The target was the mite group 2 allergen Pso o 2 of Psoroptes ovis: GKVKFQDCGKGEVESLEVEGCSGDYCVIHKGKKLDLAISVTSNQDSANLKLDIVADINGVQIEVPGVDHDGCHYVKCPIKKGQHFDVKYTYSIPAILPTTKAKIIAKIIGDKGLGGCIVINGEIQD

The starting binder was an antibody Fv: VH: QVQLVQSGAEVKKPGASVKVSCKASGYFFVFFEMHWVRQAPGQGLEWMGRIQPVNGVTKYAPRLQDRVTMTRDTSTSTVYMELSSLRSEDTAVYYCARLSRVSGSYWGQGTTVTVSS VL: DVVMTQSPLSLPVTLGQPASISCKSSQSFSLSYEGLDFNWFQQRPGQSPRRLIYEVSKRDSGVPDRFSGSGSGTDFTLKISRVEAEDVGVYYCMQGYEDPTTFGQGTRLEIK

A model of the two together, with the target as the first chain:
Amino acid sequence: GKVKFQDCGKGEVESLEVEGCSGDYCVIHKGKKLDLAISVTSNQDSANLKLDIVADINGVQIEVPGVDHDGCHYVKCPIKKGQHFDVKYTYSIPAILPTTKAKIIAKIIGDKGLGGCIVINGEIQD
Amino acid sequence: QVQLVQSGAEVKKPGASVKVSCKASGYFFVFFEMHWVRQAPGQGLEWMGRIQPVNGVTKYAPRLQDRVTMTRDTSTSTVYMELSSLRSEDTAVYYCARLSRVSGSYWGQGTTVTVSS
Amino acid sequence: DVVMTQSPLSLPVTLGQPASISCKSSQSFSLSYEGLDFNWFQQRPGQSPRRLIYEVSKRDSGVPDRFSGSGSGTDFTLKISRVEAEDVGVYYCMQGYEDPTTFGQGTRLEIK
């Protein structure tokens, strides 16, 4: 469902949908797939698009494993300044991750820099 | 405290294999790639490859890909680098290193491998 | 393979004076999808390397603010604003934009 997020960019991310989540806290389950969609208005012309996802666990930042960082696999590049686009992504949650609470910091980065940034609170469960 | 502790020095003959271990502690092992870098006496650094501990996926330097194997054991938070068909030019200090796109990097103490007849 | 060329290879410096090390890549880079960006490492005599700079200009944990990195395209620079005795060692640049990851040949910094 619709997820509330903290904006760490300049309003480029319009909405976040996560299957099995709603509100301002997501619980995800190890060994399952997580379907999500991020709606964005581009702040730049860009031939490339990088997806950068970091977890903050107890103040320690870590890269989320198993992420395909090439956003052009999920949207048609190049993108134009002012263009609306959706990133639809299925993340396979590795079974060996620890059970823990985390903040997820997700960024979309183009050729000219940051194109969107959101923070989501959640936790990893069995 | 993050620590990377490597296995001890090895002396090998040409044609043998060596397997070096790197035990990690003080952090969530599965979240960080582990790199292997070697340094021949008096020479610079040479990247050998990397492994993702979460899934075991590897990438090797093309020069070494036919002779190097990297594995991990998540239950002991340990990565391994095995180099086969050793030659005298493989004499080097071998390092494991946790390198990432975020702040915080760490190197093991190094493992000297000497290949001589 | 991307070739990283450092200059100078030997850098004698007077204590308290600035130092600058150049690293040039054989090609420019687009966004990195699979690896590390641009990094600088220090190796003190008899020690393991340590990372000083990541993402071109960010200081790694515990690195003094006298170290700074900059660059774009093919040209990258490490600067030390005031060299101290503990800065003696060899400095390596590294590109992690494209596999295989490659290092520069090293710059030996010495106190003269």
């Amino acid at each position: 469902g619709k997820v509330k997020f903290q904006d760490c960019g300049k309003g480029e991310v319009e909405s976040l949908e996560v299957e099995g989540c709603s509100g301002d806290y997501c619980v995800i389950h190890k060994g399952k797939k997580l379907d999500l969609a991020i709606s964005v208005t581009s702040n730049q012309d860009s031939a490339n698009l990088k997806l950068d996802i970091v977890a903050d666990i107890n103040g320690v930042q870590i890269e989320v494993p198993g992420v395909d960082h090439d956003g052009c696999h999920y949207v048609k590049c190049p993108i134009k300044k002012g263009q609306h686009f959706d990133v639809k992504y299925t993340y396979s949650i590795p079974a060996i991750l620890p059970t823990t609470k985390a903040k997820i910091i997700a960024k979309i980065i183009g050729d000219k820099g940051l194109g969107g940034c959101i923070v989501i609170n959640g936790e990893i469960q069995d | 405290q993050v620590q990377l502790v490597q296995s001890g020095a090895e002396v090998k003959k040409p044609g043998a294999s060596v397997k070096v271990s790197c035990k990690a502690s003080g952090y969530f092992f599965v979240f960080f790639e582990m790199h292997w870098v070697r340094q021949a006496p008096g020479q610079g650094l040479e990247w050998m490859g990397r492994i993702q501990p979460v899934n075991g996926v590897t990438k090797y330097a093309p020069r070494l890909q036919d002779r190097v194997t990297m594995t991990r054991d998540t239950s002991t938070s340990t990565v391994y680098m095995e180099l086969s068909s050793l030659r005298s030019e493989d004499t080097a200090v071998y390092y494991c290193a946790r390198l990432s796109r975020v702040s915080g990097s760490y190197w093991g103490q190094g493992t000297t491998v000497t290949v001589s007849s | 393979d991307v070739v990283m060329t450092q200059s100078p290879l030997s850098l004698p410096v007077t204590l308290g004076q600035p130092a600058s090390i150049s690293c040039k890549s054989s090609q420019s880079f687009s966004l990195s999808y699979e690896g590390l960006d641009f990094n600088w490492f220090q190796q003190r005599p008899g020690q393991s390397p340590r990372r000083l700079i990541y993402e071109v200009s960010k200081r790694d944990s515990g690195v003094p603010d006298r170290f700074s990195g900059s660059g774009s395209g093919t040209d990258f620079t490490l600067k030390i604003s005031r060299v101290e005795a503990e800065d003696v060692g060899v400095y390596y640049c590294m590109q992690g934009y494209e596999d295989p990851t490659t290092f520069g040949q090293g710059t030996r910094l010495e106190i003269k």

Every effect on binding described here, like every structure, was predicted by computation rather than measured. Binder residues are marked HC (heavy chain) or LC (light chain) and numbered sequentially along each chain.

The site had a hydrophobic part and a charged part. In the first, HC Phe31 lay against target Ile57, Ile62, Pro65, Leu97 and Pro98, while HC Val30 and HC Val54 met target Ile96. In the second, HC Arg101 formed a salt bridge with target Glu63 but sat near the like charge of target Lys50. Each round mutated the best design so far, called the template.

## Round 1

Mutating HC proline 53 to alanine and LC leucine 31 to arginine was predicted to improve binding. HC Ala53 gave up a marginal contact with target Ile96. LC Leu31 had rested on target Asn48, Ile109 and Gly110, whereas the arginine only grazed target Asp111. The binder shifted, bringing HC Val102 onto target Ile62 and LC Glu34 into a salt bridge with target Lys107, which may explain the gain. This design became the template.

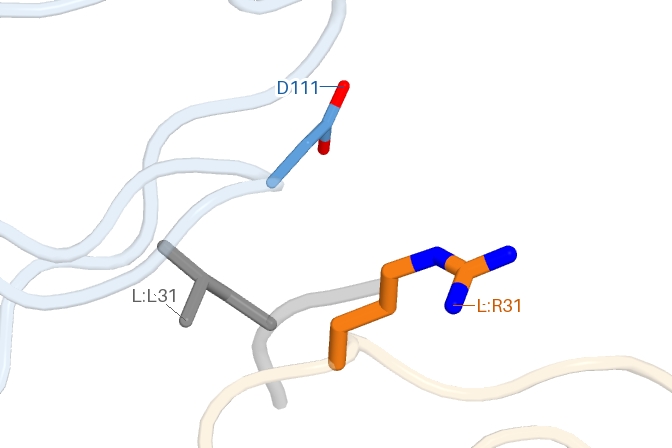
LC leucine 31 (gray, overlaid on the new pose) to arginine (orange), with target Asp111 (blue). The close-ups each come from a single predicted structure, whose polar contacts are dashed; only those that persist from model to model count as bonds in the text.

## Round 2

The calculation strongly disfavored HC phenylalanine 31 to leucine combined with LC glutamate 34 to glycine and LC leucine 36 to threonine. HC Phe31 had covered the hydrophobic patch, LC Glu34 had engaged target Lys107 and Ile109, and LC Leu36 had made no stable contact. The mutant could not be placed reliably on the target, so its contacts offered no explanation. The template was kept.

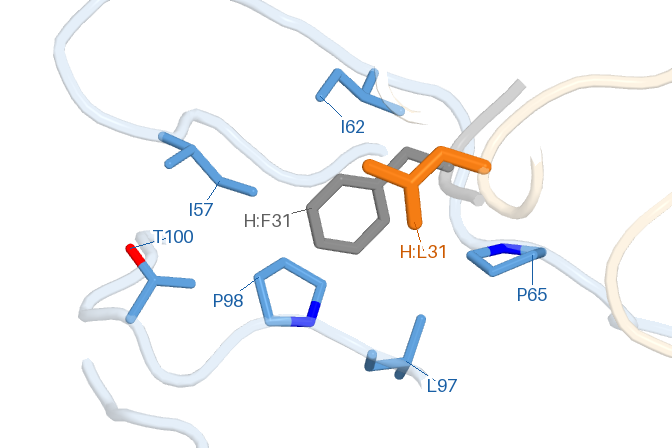
HC phenylalanine 31 to leucine, with target Ile57, Ile62, Pro65, Leu97 and Pro98.

## Round 3

LC serine 32 to alanine was predicted to be tolerated, with no advantage over the template, which stayed. Removing the hydroxyl cost a contact with target Gly113. Elsewhere, LC Ser30 reached target Asp111 and LC Glu34 lost its salt bridge, so these changes were apparently minor or offsetting.

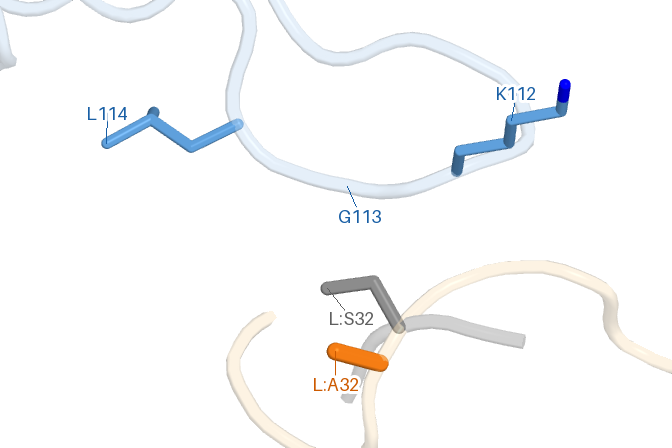
LC serine 32 to alanine, with target Lys112, Gly113 and Leu114.

## Round 4

With HC phenylalanine 31 to leucine, LC phenylalanine 29 to leucine and LC tyrosine 97 to glutamate, the modelled interaction got stronger. LC Tyr97 had simply leaned on target Lys50; glutamate kept that contact and added a salt bridge. The smaller HC Leu31 retained only target Ile62 and Pro98, and LC position 29 remained out of contact. Charge pairing was a plausible source of the gain, although no mutation was isolated. All three entered the template.

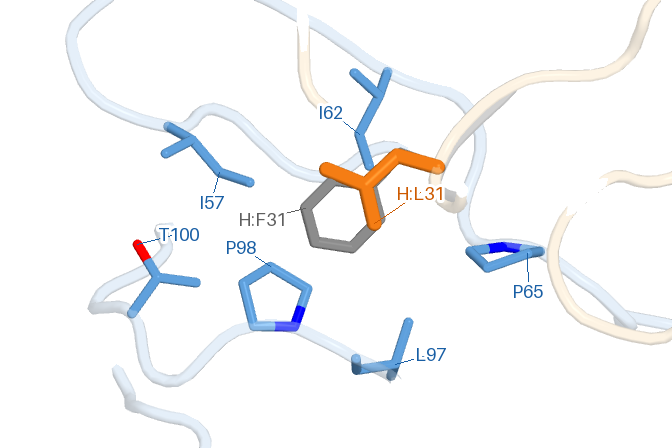
HC phenylalanine 31 to leucine, with target Ile57, Ile62, Pro65, Leu97 and Pro98.

## Round 5

Three reversions, HC leucine 31 to phenylalanine, HC alanine 53 to proline and LC arginine 31 to leucine, were predicted to impair binding severely. The ring spread across the hydrophobic patch again, and HC position 53 still brushed target Ile96. LC Leu31, however, lost the salt bridge that the arginine had by now formed with target Asp111. Broader hydrophobic contact was evidently no guarantee of improvement, and the reversions were discarded.

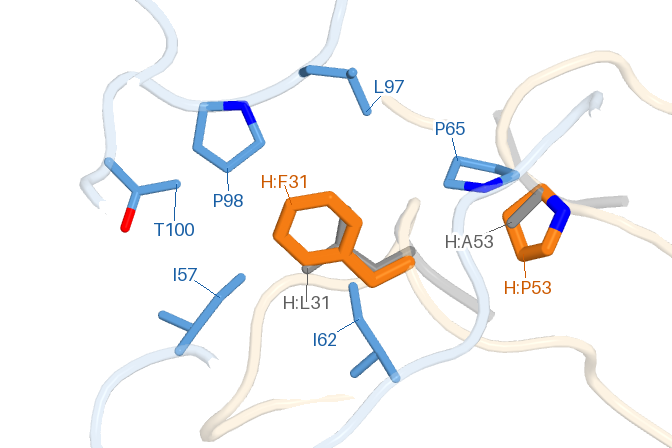
HC leucine 31 to phenylalanine and HC alanine 53 to proline, with target Ile57, Ile62, Pro65 and Pro98.

## Round 6

HC phenylalanine 28 to aspartate with LC arginine 31 to glutamate weakened the modelled interaction. HC Asp28 still lay against target Pro98. LC Glu31 replaced the salt bridge to target Asp111 with a hydrogen bond between backbones and a contact with target Lys112, while HC Arg101 lost a salt bridge to target Asp52. The missing charge pairs may have been responsible. Neither mutation was kept.

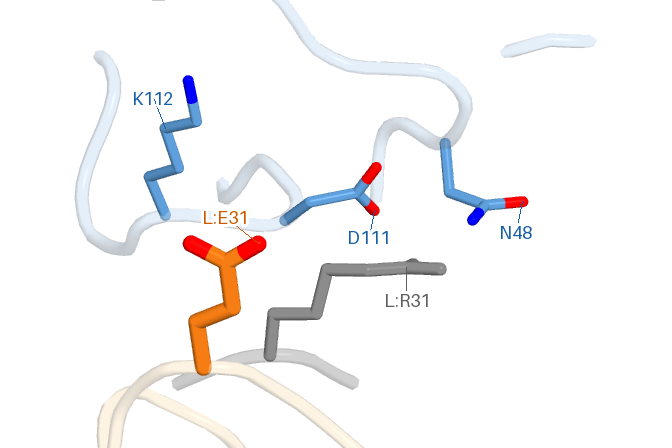
LC arginine 31 to glutamate, with target Asn48, Asp111 and Lys112.

## Round 7

Together, HC leucine 31 to phenylalanine, LC arginine 31 to glycine and LC glutamate 34 to glycine were predicted to be highly damaging. The glycines gave up the salt bridges to target Asp111 and Lys107, and as the binder moved, LC Glu97 lost its bridge to target Lys50. Wider packing by HC Phe31 and a backbone hydrogen bond from LC Gly34 to target Asp52 apparently could not compensate. The template stood.

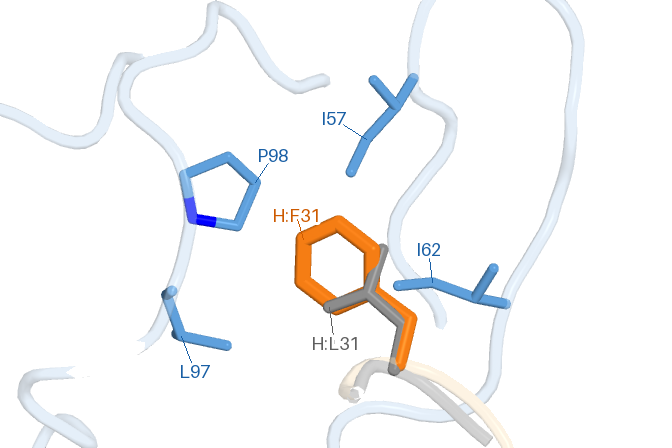
HC leucine 31 to phenylalanine, with target Ile57, Ile62, Leu97 and Pro98.

## Round 8

Changing HC valine 30 to tyrosine, HC valine 54 to methionine and HC serine 103 to valine was predicted to diminish binding sharply. Both original valines had touched target Ile96, with HC Val54 also meeting target Pro65 and Pro94, while HC Ser103 had skimmed target Gln61. Larger side chains may not have fitted, but no dependable structure emerged to confirm this. The set was dropped.

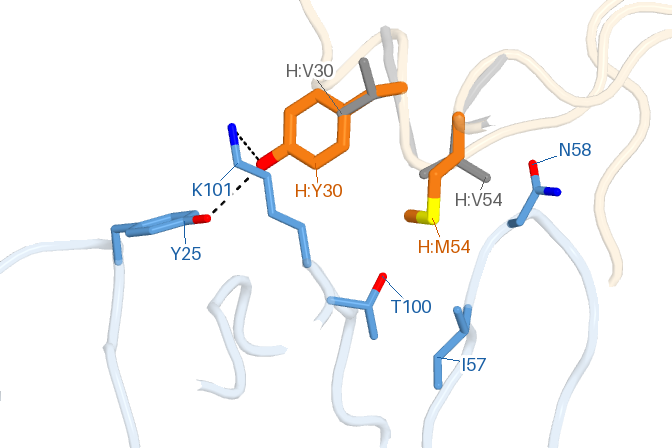
HC valine 54 to methionine and HC valine 30 to tyrosine, old binder overlaid on the new pose, with target Tyr25, Ile57, Asn58, Thr100 and Lys101.

## Round 9

HC alanine 53 to serine, LC glutamate 34 to glycine and LC glutamate 98 to aspartate were jointly disfavored by the calculation. Neither HC Ser53 nor LC Asp98 held a lasting contact. LC Gly34 could not pair with target Lys107, and the binder shifted, separating HC Val54 from target Pro65 and breaking the bridge between LC Glu97 and target Lys50. This suggested that LC Glu34 helped to position the binder. The template was unchanged.

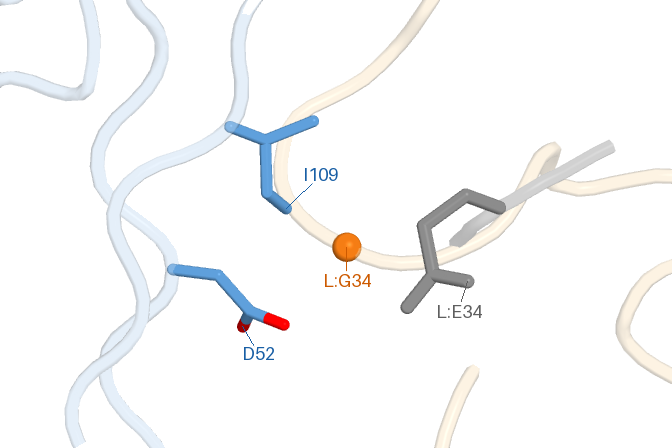
LC glutamate 34 to glycine, old binder overlaid on the new pose, with target Asp52 and Ile109.

## Round 10

After HC leucine 31 to phenylalanine, HC alanine 53 to proline and LC glutamate 97 to tyrosine, the modelled interaction got much weaker. The neutral tyrosine touched target Lys50 without balancing its charge. HC Phe31 added target Ile57 and Leu97, but HC Phe28 left target Pro98; HC position 53 barely changed its contact. Since round 5 shared both HC mutations, the lost salt bridge could not be assigned all the blame. Nothing was carried forward.

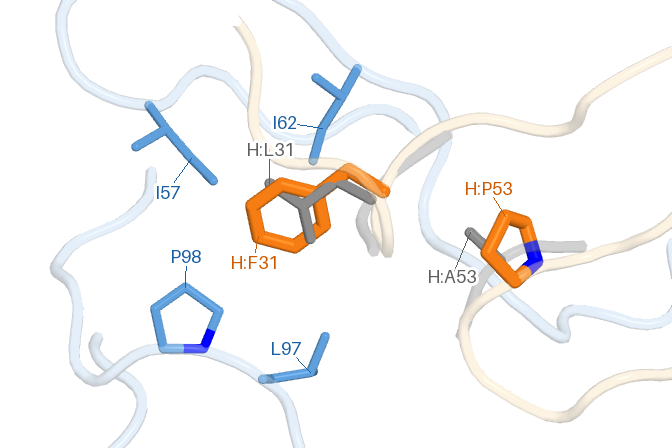
HC leucine 31 to phenylalanine and HC alanine 53 to proline, with target Ile57, Ile62, Leu97 and Pro98.

## Round 11

HC phenylalanine 28 to aspartate, HC glycine 104 to serine and LC arginine 31 to glutamate were predicted to boost binding, and they joined the template. The contacts did not explain why: HC Asp28 and LC Glu31 only grazed target Pro98 and Asp111, respectively, and HC position 104 made no stable contact before or after. Yet HC Ser104 was the sole difference from round 6, so it reversed the outcome in this background. Serine is less flexible than glycine and may have steadied the loop bearing HC Arg101, which this time kept its bridge to target Asp52.

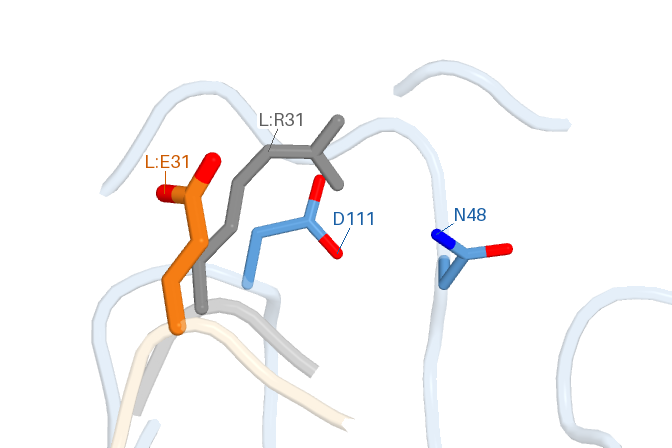
LC arginine 31 to glutamate, with target Asn48 and Asp111.

## Round 12

The combination of HC serine 105 to threonine, LC serine 30 to glycine and LC leucine 36 to methionine was slightly favored by the calculation. Of these previously noncontacting positions, only LC Gly30 reached the target, brushing Asp111. Its flexibility perhaps helped LC Glu31 form a backbone hydrogen bond with target Asp111 and meet target Lys112, although LC Glu34 lost its salt bridge and its packing against target Ile109. All three were adopted.

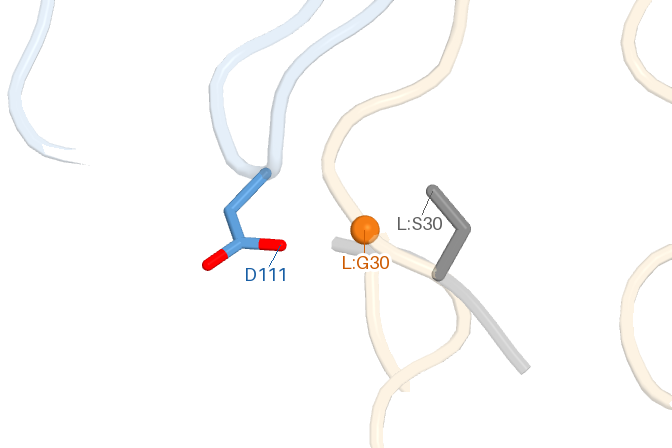
LC serine 30 to glycine, with target Asp111.

## Round 13

LC tyrosine 33 to aspartate was predicted to be slightly advantageous and was retained. The tyrosine had rested on target Ile109, whereas aspartate made no persistent contact. LC Glu34 regained target Ile109 and its salt bridge to target Lys107, and HC Leu31 reached target Ile57, while LC Glu31 lost its newest contacts. The benefit was therefore probably indirect, with removal of the ring making room for LC Glu34.

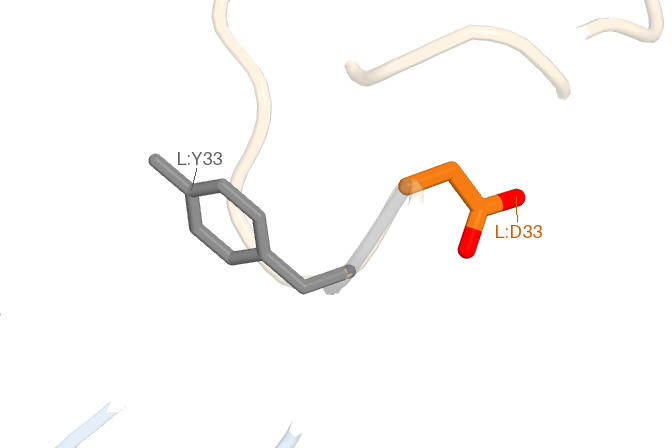
LC tyrosine 33 to aspartate, old binder overlaid on the new pose, with no target residue near enough to show.

## Round 14

HC leucine 31 to phenylalanine, HC asparagine 55 to aspartate and LC glutamate 31 to lysine left predicted binding essentially unchanged. The ring added target Leu97, and HC position 55 stayed out of contact. LC Lys31 lay against target Asp111 as the glutamate had, forming no salt bridge, which may be why reversing the charge brought no evident gain. The template remained.

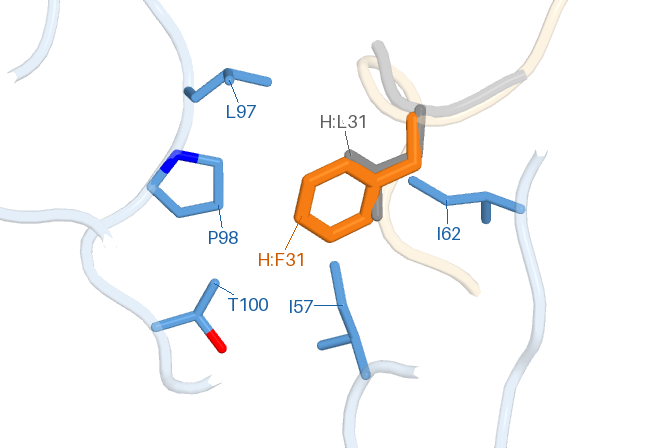
HC leucine 31 to phenylalanine, with target Ile57, Ile62, Leu97 and Pro98.

## Round 15

Pairing HC serine 103 to asparagine with LC glutamate 34 to glycine was predicted to impair binding. HC Asn103 gained a hydrogen bond to the backbone of target Gln61, but LC Gly34 surrendered the salt bridge to target Lys107 and close packing against target Ile109 and Leu114. The losses probably outweighed the gain, and the pair was rejected.

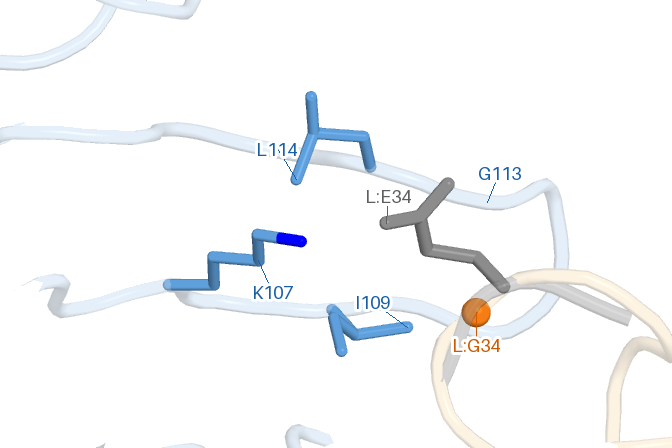
LC glutamate 34 to glycine, with target Lys107, Ile109, Gly113 and Leu114.

## The final design

The best design, from round 13, combined the mutations of rounds 1, 4, 11, 12 and 13: VH: QVQLVQSGAEVKKPGASVKVSCKASGYDFVLFEMHWVRQAPGQGLEWMGRIQAVNGVTKYAPRLQDRVTMTRDTSTSTVYMELSSLRSEDTAVYYCARLSRVSSTYWGQGTTVTVSS VL: DVVMTQSPLSLPVTLGQPASISCKSSQSLGESDEGMDFNWFQQRPGQSPRRLIYEVSKRDSGVPDRFSGSGSGTDFTLKISRVEAEDVGVYYCMQGEEDPTTFGQGTRLEIK

It was predicted to bind far better than the starting Fv, and its interface was modelled with confidence.

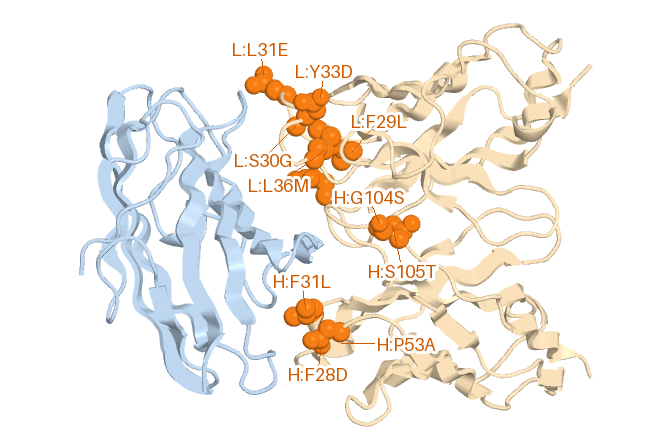
The final complex, with the target pale blue, the binder pale orange and side chains that differ from the start as orange spheres.

On the hydrophobic side, the predictions favored compact nonpolar residues: HC Leu31 against target Ile57, Ile62 and Pro98, and HC Val30 and HC Val54 around target Ile96. HC Phe32 and HC Val102 also covered target Ile62. On the charged side, they favored complementary partners: HC Arg101 for target Asp52 and Glu63, LC Glu97 for target Lys50, and LC Glu34 for target Lys107. HC Ser104 and, slightly, LC Asp33 were preferred despite lacking stable contacts, while LC position 31 accommodated either charge, depending on the background.

The predictions argued most consistently against glycine at LC position 34. Every design carrying it was disfavored, although it was never tested alone, and rounds 3 and 12 lost the glutamate's salt bridge without a net penalty. They also cautioned against enlarging HC positions 30, 54 and 103 together, and against restoring HC Phe31 while removing LC salt bridges. Overall, they favored modest hydrophobic side chains and matched charges over additional bulk.